The surface that the binder covers on its target is built mostly from strands. Much of it is greasy, with aromatic side chains and strand backbones free to pair with a partner, and beside it runs a loop of acidic and polar residues. The target is the CS1 type fimbrial major subunit from Candidatus Regiella insecticola, or possibly one domain of it. The structures, contacts and changes in binding described here are all a computational model's predictions; none was observed in an experiment.

Target sequence: MKNTMVKNKTLLASAILALTAFSSGAYAQTFSQDHTINLLARITPVVFEVKPTSDLESQYELTFNPAARTLGTVDVPFTHVNTTGKAINARLTGEAVLTDGKNNTIPLSIYYNGVEISHDSSSAVVDETTSATRGNANLKIQPVSLNQDTTPSGNYTGEVTVTFESDV

Starting binder, a 69-residue minibinder: QKKKKKVEKTITNYPDGSTQIEIRYYLYDDDDDDEEEEERARETYYYTPEGKLRKIEFMLFLKQKKKKQ

Predicted starting complex, target first:
């Protein structure tokens, strides 16, 4: 009597499946399509919205005045509402700077609705109860110092990311 | 005068039932043969598995513009 005929033959398929599962990557498999999410079909109508009131077609430029050696600001008008009546909180998700791609930077201050937004913490930019009614405010982007007397000449660019959340 | 725009949307469905919608806005010159697309803004909407919007991110791409004659 020989037990050598009993072999585990399923292991090869399992090993292949494990390798293919790892190759998928978590986020790279998204497909780009025009889809509209219709939230109103299934849930109580709750509106949480923060968006620009003009098309995002403009180039967002801080104008340098060479005679005064000053750097201007960017103001982007927004509308907001949170029908839950909870506050709308905001924060930066990265540093707010312009850089010339070398070693020079111009630090920026960011405000929404007159409230300074920071990377370190979330701030209530629209107060509880006030948020339940649609309102308007500016996202303001300005240099920490308007004067650029010592800033080297160059092409300065940057990215500012503002995150908005409904308070709980 | 010649402003061309392009919008790209990406929908990501995660295994936990959450979703993400990313909208990228581009601007490029009409007569540029290189077709250099400059991303100028990005919106990202984050939905819970229950379909509630929980977070909105706005990214703005900023430039310094020198105003000379």
């Amino acid at each position: 009597m020989k037990n050598t005929m009993v072999k585990n033959k399923t292991l090869l398929a399992s090993a292949i499946l494990a390798l293919t599962a790892f190759s998928s990557g978590a986020y790279a498999q998204t497909f780009s399509q025009d889809h509209t999410i219709n939230l109103l079909a299934r849930i109580t109508p709750v509106v949480f919205e923060v968006k620009p009131t003009s098309d995002l077609e403009s180039q967002y430029e801080l104008t340098f005045n060479p005679a005064a050696r000053t750097l201007g600001t960017v103001d982007v008008p927004f509308t907001h509402v949170n029908t839950t009546g909870k506050a709308i909180n905001a924060r930066l998700t990265g540093e707010a700077v312009l850089t010339d791609g070398k070693n020079n930077t111009i630090p920026l201050s960011i405000y929404y609705n007159g409230v300074e937004i920071s990377h370190d913490s979330s701030s209530a930019v629209v107060d509880e109860t006030t948020s339940a009614t649609r309102g308007n405010a500016n996202l303001k982007i300005q240099p920490v110092s308007l004067n650029q007397d010592t800033t080297p000449s160059g092409n300065y660019t940057g990215e500012v990311t503002v995150t908005f959340e409904s308070d709980v | 005068q010649k402003k061309k725009k392009k919008v790209e949307k990406t929908i990501t469905n995660y295994p936990d039932g959450s979703t993400q919608i990313e909208i990228r806005y581009y601007l490029y010159d009409d007569d540029d043969d290189d077709e250099e697309e400059e991303e100028r803004a990005r919106e990202t909407y984050y939905y819970t598995p229950e379909g509630k919007l929980r977070k909105i991110e706005f990214m703005l791409f900023l430039k310094q513009k020198k105003k000379k004659q």

In the starting model, the binder's fourth strand did most of the work. Its backbone paired with the target at F164, V162, V160 and G158 on one side and at Y60, L62 and F64 on the other. F58 lay against the target's V50, K51, P52, F78 and F164, and L62 sat among L62, L98, I141 and V160. Nearer the loop, the binder's K5 formed a salt bridge with the target's E57. Each candidate below altered the best design so far, the incumbent, and its changes are set out before its outcome so that the reader can venture a guess.

The first candidate combined Q64->P and K67->E. On the incumbent, Q64 touched the target's F64, L71 and Y156 and shared a backbone hydrogen bond with Y156, while K67 rested on T63 and paired through its backbone with F64. The variant was predicted to bind less strongly than the incumbent, which stayed in place. P64 kept only its contact with Y156, and E67 had no lasting contact. Proline fits poorly into a paired strand, which may explain the loss, though the two changes were not separated.

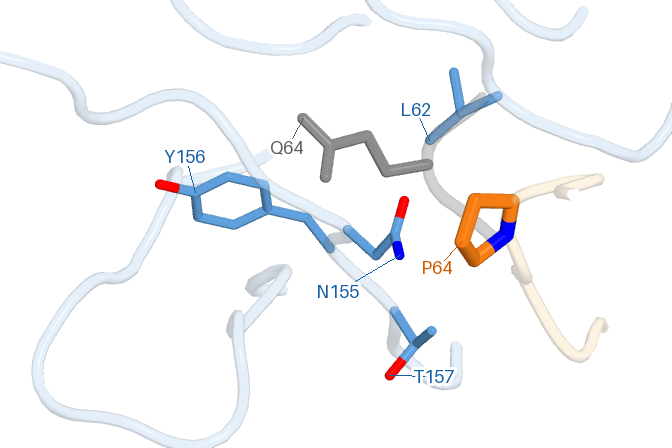
Close-up of Q64->P near the target's L62, N155, Y156 and T157, with the old binder laid onto the new pose; the old side chain is gray, the new one orange and the target's residues blue. Here and below, any dashes link polar atoms that lie close in one sampled model; the text counts only contacts that most of the models share.

Next came I11->L, on the first strand, where I11 leaned on the target's H35. In terms of binding the target, this change presumably left the binder on par with the incumbent, which was kept. L11 lost the contact with H35. Both side chains are greasy and similar in size, and the contact was probably a minor one.

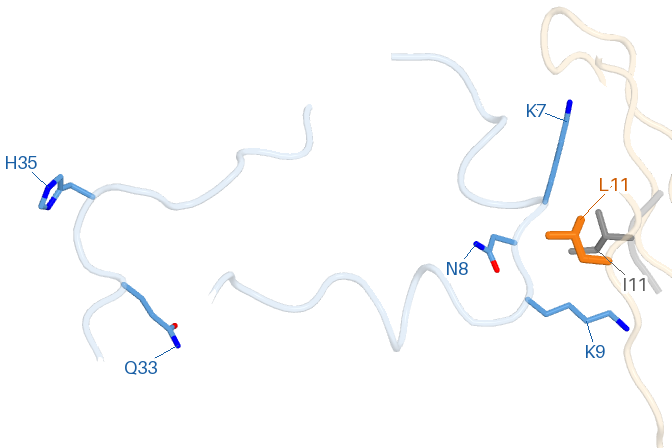
Close-up of I11->L with the target's K7, N8, K9, Q33 and H35.

The third candidate carried K5->R and K55->A. K5 held its salt bridge with the target's E57, and K55 lay against T163 and E165. The binder bearing both changes was predicted to perform like the incumbent, which remained. R5 bridged to D55 instead, and A55 still touched E165. Arginine keeps lysine's positive charge, so it could plausibly find another acidic partner on the same loop.

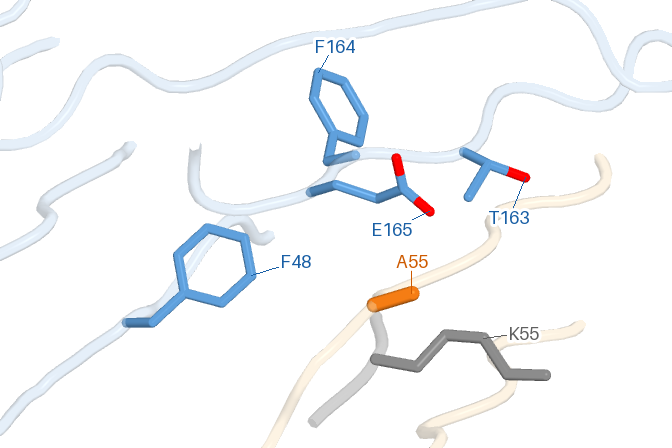
Close-up of K55->A with the target's F48, T163, F164 and E165.

V7->K followed, also on the first strand. V7 had no lasting contact with the target. With V7->K assessed alone, the binder was predicted to outperform the incumbent, and it became the new one. K7 formed a salt bridge with the target's D55, and the binder's Y25 and E43 settled against D55 and P52. Opposite charges meeting where nothing had touched before is the likely reason.

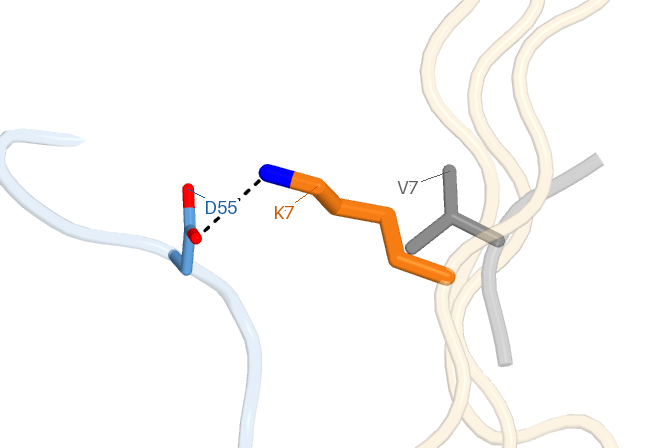
Close-up of V7->K with the target's D55.

On this new incumbent, L27->N altered the second strand, where L27 packed against the target's Q59. In this binder, the change was predicted to reduce binding, so the incumbent stood. N27 made a hydrogen bond to Q59, but the binder's L62 lost its contact with Y60. The smaller, polar side chain probably gave up more greasy contact than its hydrogen bond repaid.

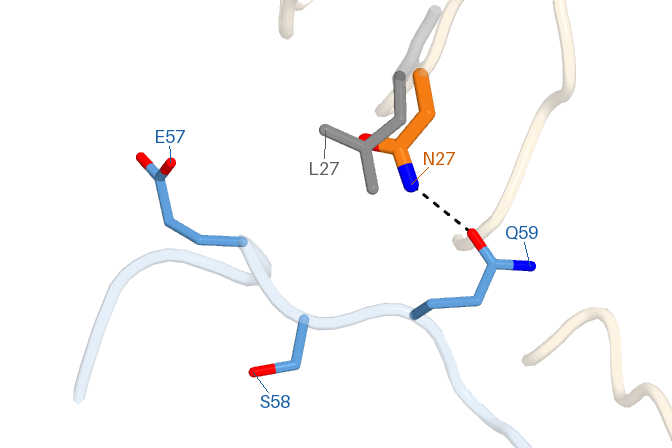
Close-up of L27->N with the target's E57, S58 and Q59.

N13->Y placed an aromatic ring on the first strand, at a position with no lasting target contact. When binding to the target was assessed, this variant was predicted to bind about as strongly as the incumbent, which was retained. Y13 made no lasting contact either. Elsewhere, the side chain of K66 gained a hydrogen bond to the backbone of the target's G154, with no visible benefit. A residue this far from the target probably has little influence.

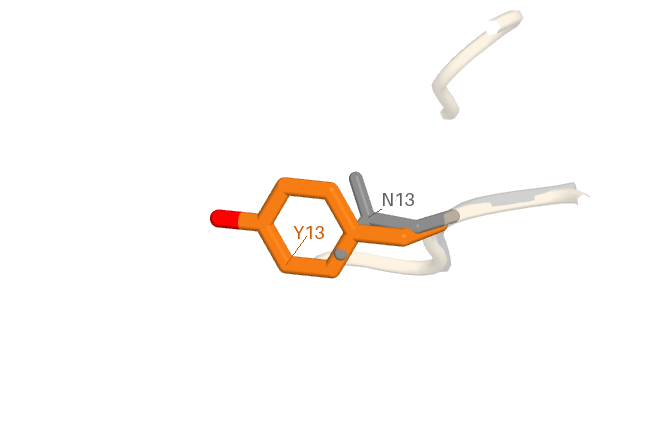
Close-up of N13->Y, with no target residue close enough to be drawn.

The next candidate joined L27->A and F58->R. L27 packed against Q59; F58 lay on the target's P52 and F78 and paired through its backbone with V162. In terms of binding the target, the pair presumably made the binder far inferior to the incumbent, which was kept. A27 touched nothing lastingly, R58 contacted V50 and paired with F164, and the whole pose differed. A charged side chain in place of an aromatic one suits a greasy surface badly, but the loss of L27 may also have contributed.

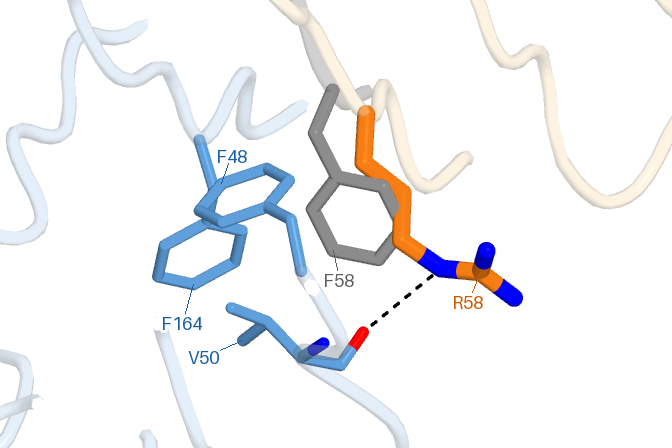
Close-up of F58->R with the target's F48, V50 and F164, with the old binder laid onto the new pose.

I56->A and K67->E were then made together. I56 touched the target's V50 and shared a backbone hydrogen bond with F164; K67 rested on T63, with a backbone hydrogen bond to F64. The binder bearing both changes was predicted to outperform the incumbent and replaced it. A56 kept its backbone bond, while E67 kept those of K67 and added contact with N65, including a hydrogen bond. That polar match may have helped, but neither change can be credited on its own.

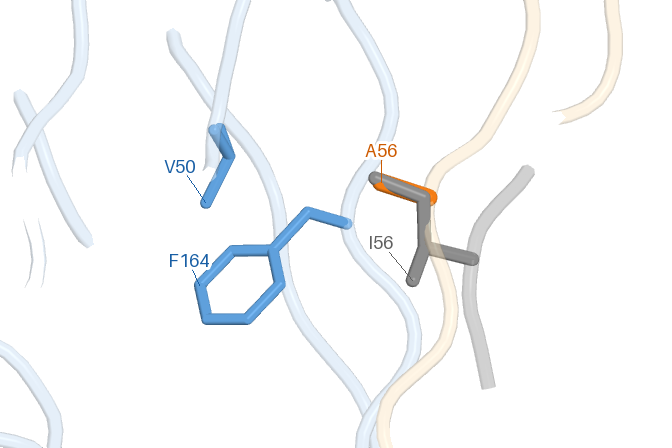
Close-up of I56->A with the target's V50 and F164.

R24->N and Q64->H were tried on this incumbent. R24 had no lasting contact, and Q64 touched F64, L71 and Y156, pairing through its backbone with Y156. With both assessed together, the binder was predicted to perform like the incumbent, which stayed. H64 kept L71 and the backbone pairing, lost F64, and gained a side-chain hydrogen bond to the backbone of the target's L62. Histidine, also polar, seems to have been an adequate substitute.

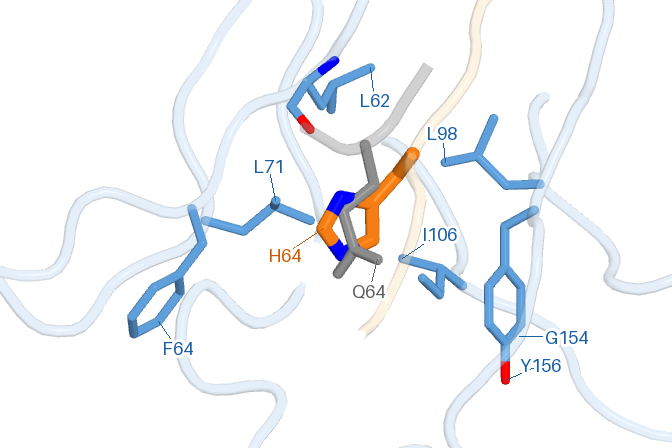
Close-up of Q64->H with the target's L62, F64, L71, L98, I106, G154 and Y156.

Y45->M and E67->D came next. Y45 lay against the target's K51, and E67 held T63, N65 and F64. In this binder, the pair was predicted not to alter binding noticeably, and the incumbent was kept. M45 made only slight contact with V50; D67 kept T63 and the backbone bond to F64 but lost N65. Aspartate has the same charge on a shorter side chain, which fits that partial retention.

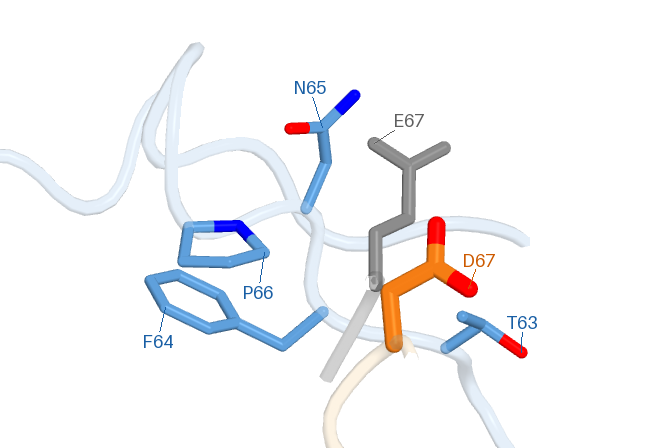
Close-up of E67->D with the target's T63, F64, N65 and P66.

I11->H and R54->H both introduced histidine. I11 now had no lasting contact, and R54 only brushed the target's F48, F164 and E165. When binding was assessed, this variant was predicted to bind about as strongly as the incumbent, which remained. H11 lightly touched the target's K7, and H54 stayed near its old neighbours. Both positions probably lie at the margin of the interface.

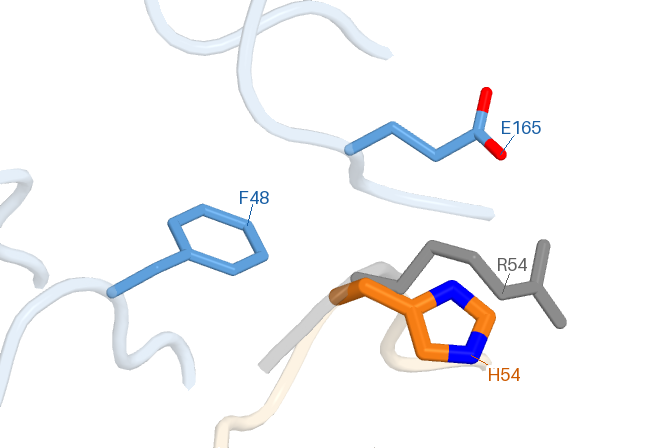
Close-up of R54->H with the target's F48 and E165.

F61->L and K65->M changed two residues of the fourth strand. F61 touched Q59 and T157 and paired with Y60; K65 held a salt bridge with the target's E61 and backbone bonds to L62 and F64. In terms of binding the target, the pair presumably left the binder on par with the incumbent, which was kept. L61 made only light contacts, whereas M65 lost the salt bridge but kept its backbone bonds and its contact with E61. The charge on K65 may matter less than that pairing.

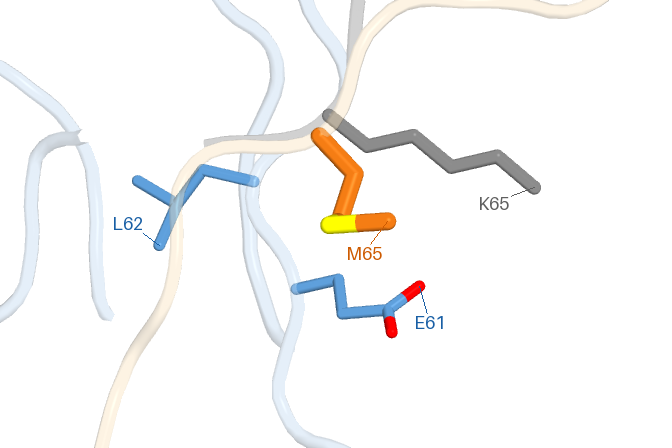
Close-up of K65->M with the target's E61 and L62.

A41->I and E43->M fell on the third strand. A41 touched the target's L56, and E43 touched P52 and L56. The binder bearing both was predicted to underperform the incumbent by a wide margin, so the incumbent stood. I41 gained Y60, but M43 lost L56, and K7 lost its salt bridge with D55. The larger I41 may have pushed the loop contacts out of register, although the two changes were not tested apart.

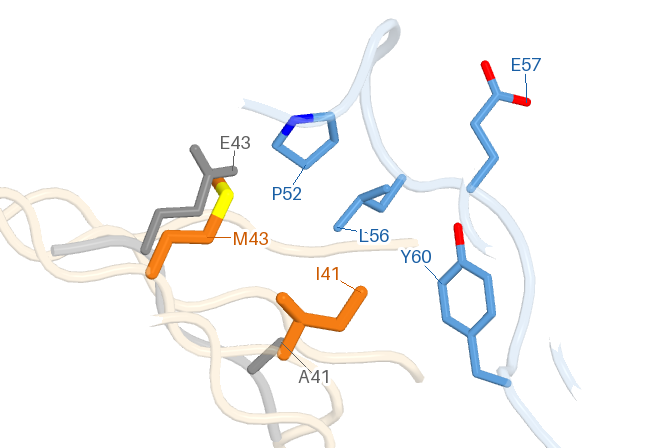
Close-up of A41->I and E43->M with the target's P52, L56, E57 and Y60.

D34->P and E67->Q followed. D34 had no lasting contact, while E67 again held T63, N65 and F64. With both assessed together, the binder was predicted to perform like the incumbent, which was retained. Q67 rested on T63 and P66 without the earlier hydrogen bonds. Glutamine is similar in size but uncharged, so a negative charge here may not be essential.

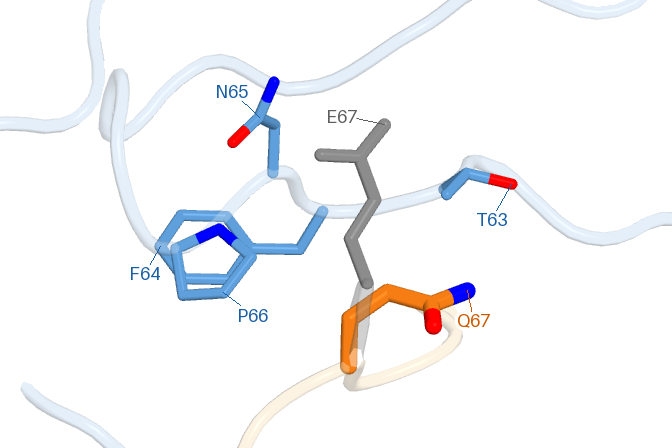
Close-up of E67->Q with the target's T63, F64, N65 and P66.

T19->K and F61->T came as another pair. T19 had no lasting contact; F61 touched Q59 and T157 and paired with Y60. In this binder, the two changes were predicted not to alter binding noticeably, and the incumbent stayed. T61 kept the backbone bond to Y60, and its side chain made a hydrogen bond to the backbone of S58. That polar contact may have offset the lost aromatic ring.

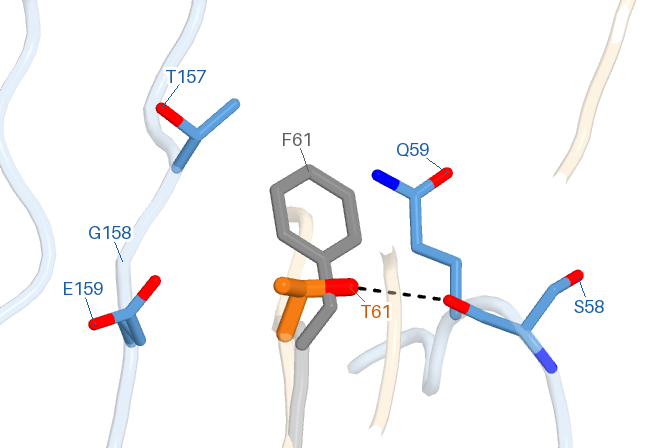
Close-up of F61->T with the target's S58, Q59, T157, G158 and E159.

L60->F enlarged a side chain that touched the target's L56 and Y60 and whose backbone paired with V160. When binding was assessed, this variant was predicted to bind about as strongly as the incumbent, which was kept. F60 held all of those contacts and added V76, F78 and L139. The contacts do not explain why this brought no gain.

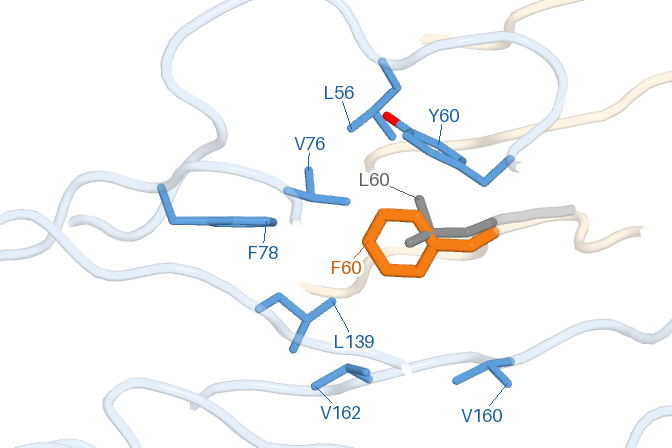
Close-up of L60->F with the target's L56, Y60, V76, F78, L139, V160 and V162.

The best design was therefore the start with V7->K, I56->A and K67->E, predicted to bind far more strongly than the starting binder.

Final binder: QKKKKKKEKTITNYPDGSTQIEIRYYLYDDDDDDEEEEERARETYYYTPEGKLRKAEFMLFLKQKKEKQ

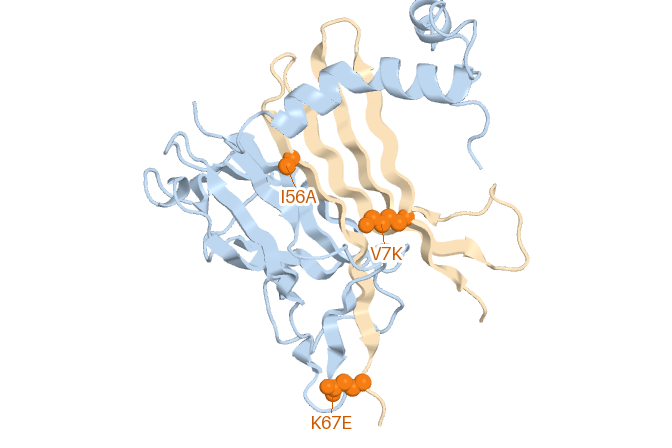
The whole final complex, with the target pale blue, the binder pale orange and the side chains that differ from the start shown as orange spheres.

What the predictions favor for this target is a binder strand that pairs along both target stretches, Y60 to F64 and G158 to F164. Within it, position 58 appears to need a large aromatic side chain and no charge, though F58->R was tested only alongside L27->A. Position 60 accepted either leucine or phenylalanine, and position 61 tolerated leucine or threonine within pairs. Position 64 suits glutamine or histidine; proline is best avoided, though it too was tested only in a pair. At position 67, glutamate, aspartate and glutamine fared alike, and the advantage of glutamate over lysine was never isolated from I56->A.

Facing the acidic loop, the clearest lesson is a positive charge at position 7 for D55, since V7->K was tested alone. Position 5 accepted lysine or arginine. Position 27 favors a large greasy side chain, as asparagine alone was predicted to weaken binding. Positions 41 and 43 are best left as alanine and glutamate, because isoleucine and methionine together were predicted to be costly. Changes at positions with little target contact, such as 11 and 13, made little predicted difference.